Shaping a minibinder against a class II aldolase/adducin domain protein

A phenylalanine on a target helix sits at the heart of this site, with a proline, an isoleucine and two leucines extending a nonpolar strip between charged patches. The target is a class II aldolase/adducin N-terminal domain-containing protein from Actinomycetota. All structures and outcomes here are computed predictions, untested by experiment.

Target sequence: MSKLAKELTNLSRKAGEPAADLTIQAEGNAAVFDRKKNMFLVKASGVIMGNATEEDWVWLELGNCVEILEDARKNGSSEKLIAALNAILASSKNTDGQVRKASIETLVHVVAFHAMEVDWSLHTHPTPVVALAASKDGAKHYSGTVFPDEAVMCGPVPLFLPFANPGLDLGLGVFLGVLEYQQKHGRNPGQIILGNHGLCTFGVGARDALGATEIAVKAARIRLGALSAGGISFVPSDAAEAIAFRPDEILRKRLLAREGLSK

Starting binder sequence: RRYFFLSDDGLLSPKEQAEYRRRFRRLQKAMQSFDRFFDKHNGDVSLFDDNGSSPKGRKLRRRYRRYARAWESLMRFKRRLRRRHRR

Each candidate modifies the baseline, the best design so far. The binder has 87 residues, and every target residue mentioned is numbered above 100.

Q: In the binder's second helix, Tyr20 hydrogen-bonds to target Glu241, and Arg21 to the backbone of Gln183 and Lys184. What does Tyr20→Lys + Arg21→Glu do?

A: The ranking hardly moves, and the baseline stays. Neither new side chain finds a lasting partner, suggesting that these hydrogen bonds are dispensable.

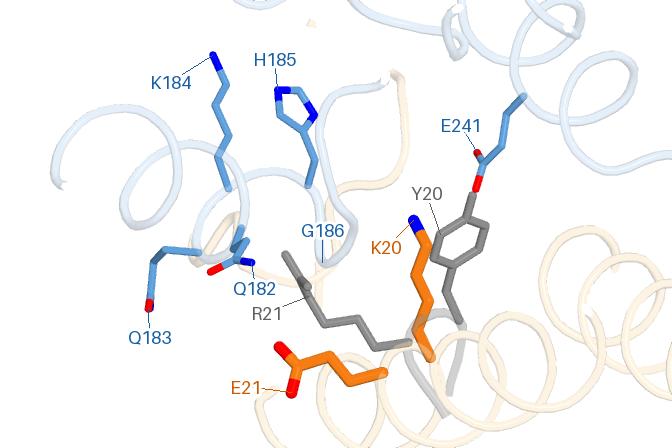
Tyr20→Lys + Arg21→Glu near Gln183, Lys184 and Glu241, with old side chains gray, new ones orange and target residues blue. These views use one predicted model apiece and draw its polar contacts as dashes; the text counts only contacts that most of the models share.

Q: Phe4, in the first helix, grazes Ser237 and Asp238. Trp71, in the third, lies against Phe245, Arg246 and Pro247 and hydrogen-bonds to Ala242's backbone. How does Phe4→Met + Trp71→Tyr fare?

A: It ranks higher and becomes the baseline. Met4 only brushes Asp238, while Tyr71 keeps tryptophan's contacts and also rests against Ala242. The smaller ring may fit more snugly, though either replacement could be responsible.

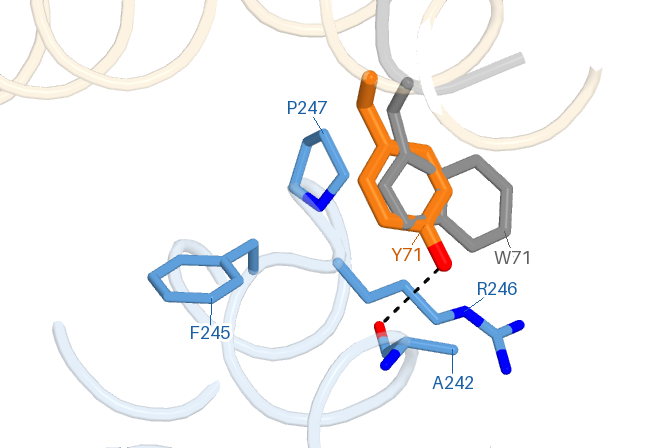
Trp71→Tyr beside target Ala242, Phe245, Arg246 and Pro247.

Q: Further along the third helix, Met75 touches Ala242, and Lys78 forms salt bridges with Asp238 and Glu241. What follows from Met75→Leu + Lys78→Tyr?

A: Predicted binding is far weaker, so both are dropped. The binder cannot be placed reliably. Losing a positive charge facing two carboxylates is a plausible cause, but branched leucine might also fit poorly where flexible methionine sits.

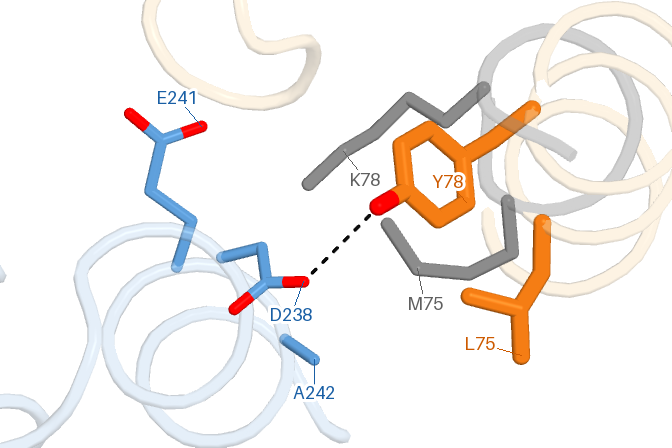
Met75→Leu + Lys78→Tyr with target Asp238, Glu241 and Ala242.

Q: Asp8, in a binder loop, hydrogen-bonds to His185. What happens with Asp8→His?

A: Predicted affinity is about level, leaving the baseline in place. His8 makes no persistent contact and binder Phe5 leaves Ser237, while binder Asp39 gains a salt bridge to Arg207. These changes may offset one another.

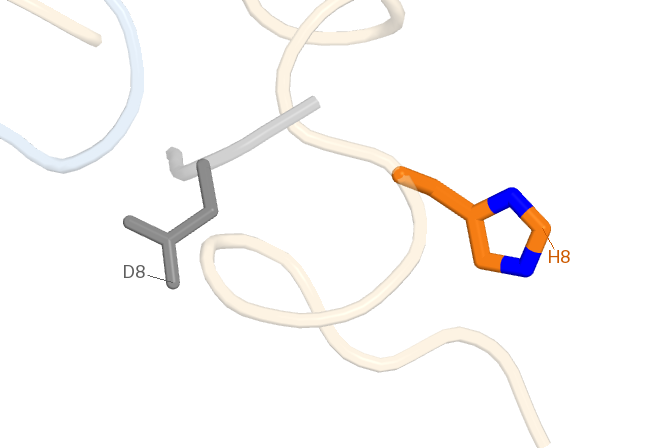
Asp8→His, with the old binder overlaid on the new pose and no target residue near enough to draw.

Q: What about Asp8→Ser + Arg82→Lys, which alters that same His185 partner and a third-helix salt bridge to Asp238?

A: This candidate ranks about the same and is not kept. Ser8 has no stable partner and Phe5 again leaves Ser237, but Lys82 preserves the bridge. Either positive side chain seems adequate there.

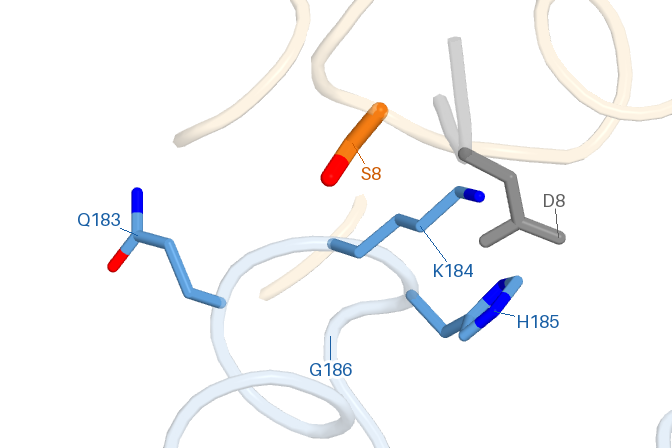
Asp8→Ser near target Lys184 and His185, with the old binder overlaid on the new pose.

Q: On the third helix, Tyr64 contacts Pro247 and Leu251, and Tyr67 contacts Pro247 and Ile250. They hydrogen-bond to the backbones of Asp248 and Phe245, respectively. Where does Tyr64→Arg + Tyr67→Phe rank?

A: It ranks lower, and the baseline stands. No dependable binding geometry emerges. One possibility is that charged arginine substitutes poorly for a ring on this nonpolar surface, although this pair does not separate the two effects.

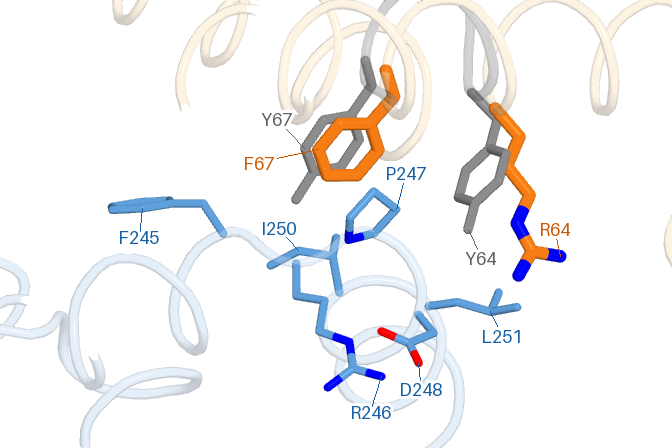
Tyr64→Arg + Tyr67→Phe with target Phe245, Pro247, Asp248, Ile250 and Leu251.

Q: Binder loop residue Asp9 has no regular partner, while Tyr67 has the contacts just described. What comes of Asp9→Leu + Tyr67→Phe?

A: The modelled interface improves, and both replacements carry forward. Leu9 settles against Lys184 and His185, with a backbone-to-backbone hydrogen bond to Lys184, and binder residues 6 through 8 gain contacts too. Phe67 keeps its packing without the hydrogen bond. The newly engaged loop may explain the gain, though its contribution is not isolated. Phe67's presence here also casts suspicion on Arg64 in the previous candidate.

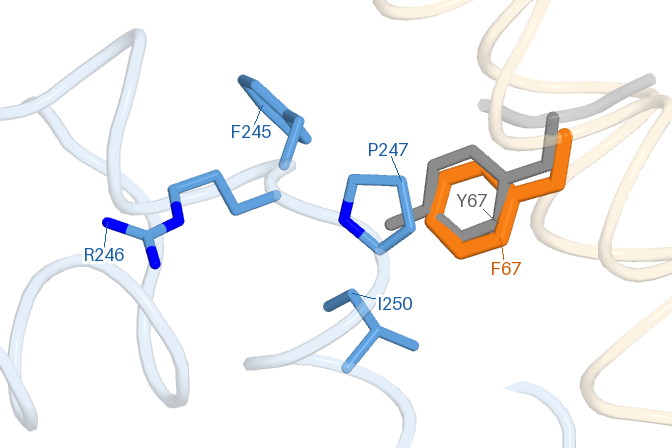
Tyr67→Phe beside target Phe245, Pro247 and Ile250.

Q: Phe24, on the second helix, leans on Arg187 and Phe245. How does Phe24→Trp compare?

A: Predicted affinity falls, so phenylalanine stays. Tryptophan retains both contacts and adds a hydrogen bond to Gly186's backbone, but binder Tyr20 loses its packing against Glu241, and Arg25 its salt bridge to Glu117. The larger ring probably disturbs its neighbours.

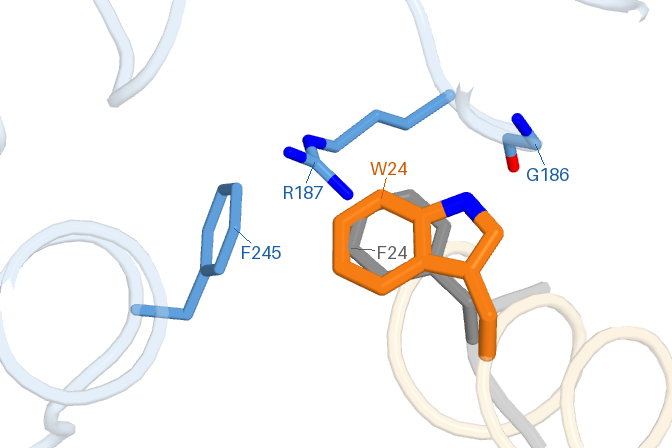
Phe24→Trp with target Gly186, Arg187 and Phe245.

Q: Ala68, on the third helix, touches Pro247. What is the effect of Ala68→Val?

A: Little changes in the ranking, and alanine remains. Valine meets the same proline, so its extra bulk appears tolerated without adding anything useful.

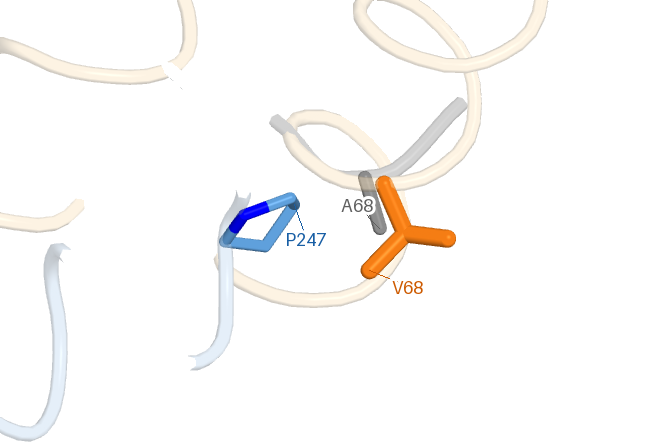
Ala68→Val beside target Pro247.

Q: First-helix Ser7 makes a backbone hydrogen bond to His185, and loop residue Val45 contacts Leu255. What does Ser7→Lys + Val45→Leu bring?

A: Predicted binding is much the same, and neither is adopted. Lys7 trades the hydrogen bond for contact with Ser237. Leu45 still meets Leu255, which seems to accept either aliphatic partner.

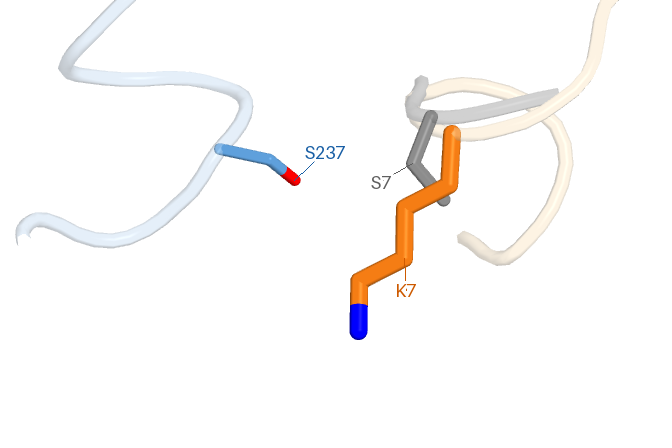
Ser7→Lys beside target Ser237.

Q: Second-helix Asp39 forms a salt bridge with Arg254. How does the interface respond to Asp39→Tyr?

A: The candidate roughly ties with the baseline, which is retained. Tyrosine lies against Gly205, Asp208 and Arg254 and hydrogen-bonds to Asp208, perhaps just compensating for the lost charge pair.

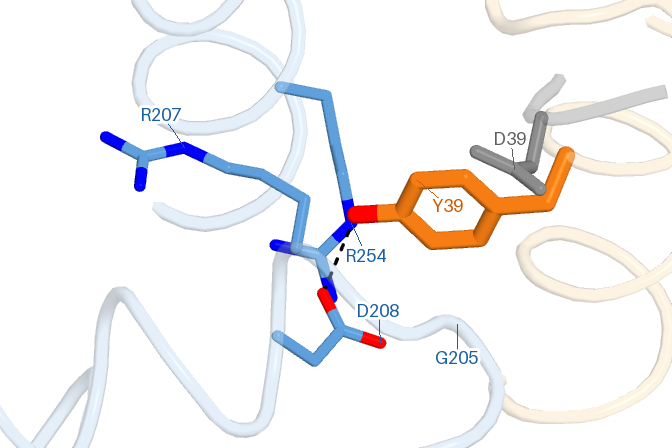
Asp39→Tyr among target Gly205, Arg207, Asp208 and Arg254.

Q: On the same helix, Arg25 pairs with Glu117. What results from Arg25→Lys?

A: Predicted affinity holds steady, and arginine stays. Lysine does not maintain the salt bridge, which suggests that this pairing contributes little.

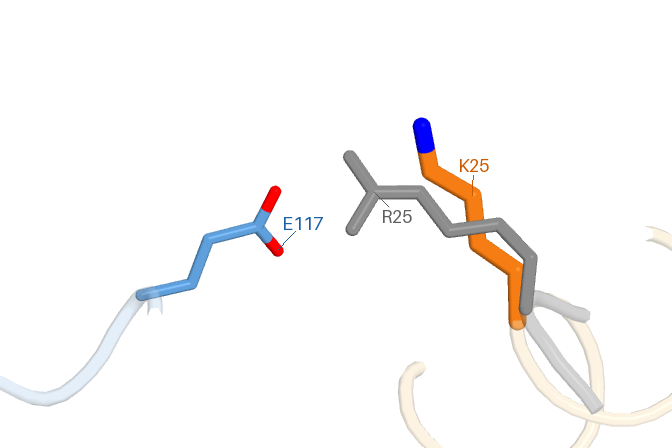
Arg25→Lys near target Glu117.

Q: Also on the second helix, Leu27 rests on Phe245, and Phe34 skims Leu251. How does Leu27→Phe + Phe34→Asp turn out?

A: The modelled interface deteriorates, and the pair is discarded. Phe27 still meets Phe245 and Asp34 bridges to Arg254. Other polar contacts appear, but Tyr20 loses its hold on Glu241. Crowding at Phe245, a carboxylate beside the nonpolar strip, or both could be responsible.

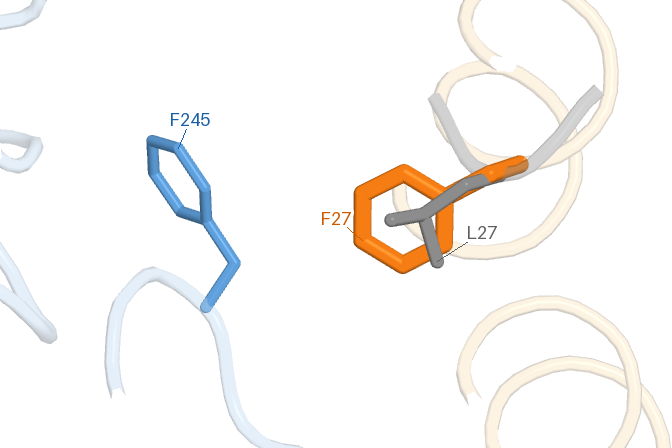
Leu27→Phe beside target Phe245.

Q: Second-helix Asp35 makes only glancing contact with Val204, Ile250 and Arg254. What does Asp35→Glu do?

A: Predicted binding is far stronger, making this the baseline. Glu35 presses against all three and forms a salt bridge with Arg254. Binder Phe34 also closes onto Leu251, and Tyr64 gains a hydrogen bond to Pro247's backbone. The extra methylene probably supplies both nonpolar contact and the reach to position the charge.

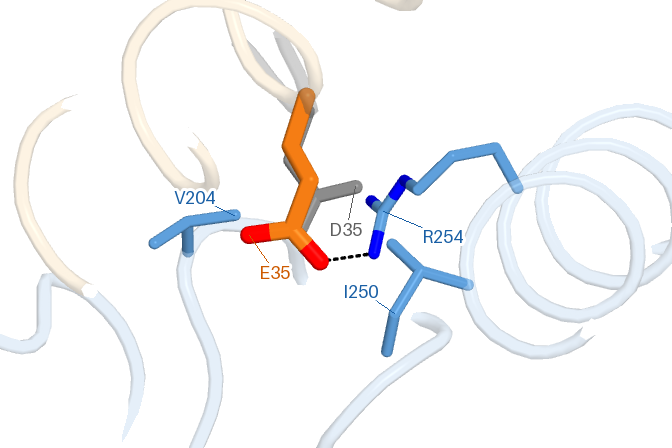
Asp35→Glu with target Val204, Ile250 and Arg254.

The best design overall carries Phe4→Met + Asp9→Leu + Asp35→Glu + Tyr67→Phe + Trp71→Tyr. It ranks far higher than the start, with a confidently predicted interface.

Final binder sequence: RRYMFLSDLGLLSPKEQAEYRRRFRRLQKAMQSFERFFDKHNGDVSLFDDNGSSPKGRKLRRRYRRFARAYESLMRFKRRLRRRHRR

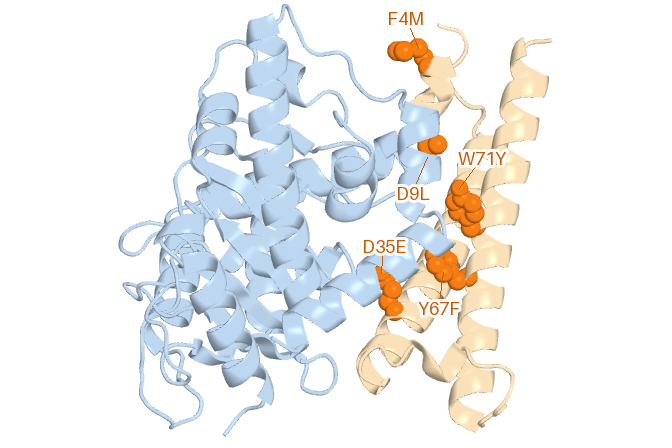
The whole final complex, with the target pale blue, the binder pale orange and side chains that differ from the start as orange spheres.

The predictions favor hydrophobic cover along the target's nonpolar strip: binder Phe24, Leu27 and Met31 on Phe245, aromatic rings at 64, 67 and 71 around Pro247, and Phe34, Phe38, Val45 and Phe48 over Leu251 and Leu255. The clearest single preference is glutamate at 35, long enough to pack while pairing with Arg254. Leucine at 9 and tyrosine at 71 also look favorable, as does keeping methionine at 75 and a positive charge at 78 facing Asp238 and Glu241, though that evidence comes from paired replacements.

The predictions disfavor tryptophan at 24 and, less certainly, charges in place of the rings at 34 and 64 or extra bulk at 27. Polar contacts from positions 8, 20, 21, 25 and 39 appear more negotiable, and an added hydrogen bond or salt bridge seems a poor trade when it disturbs the packing around it.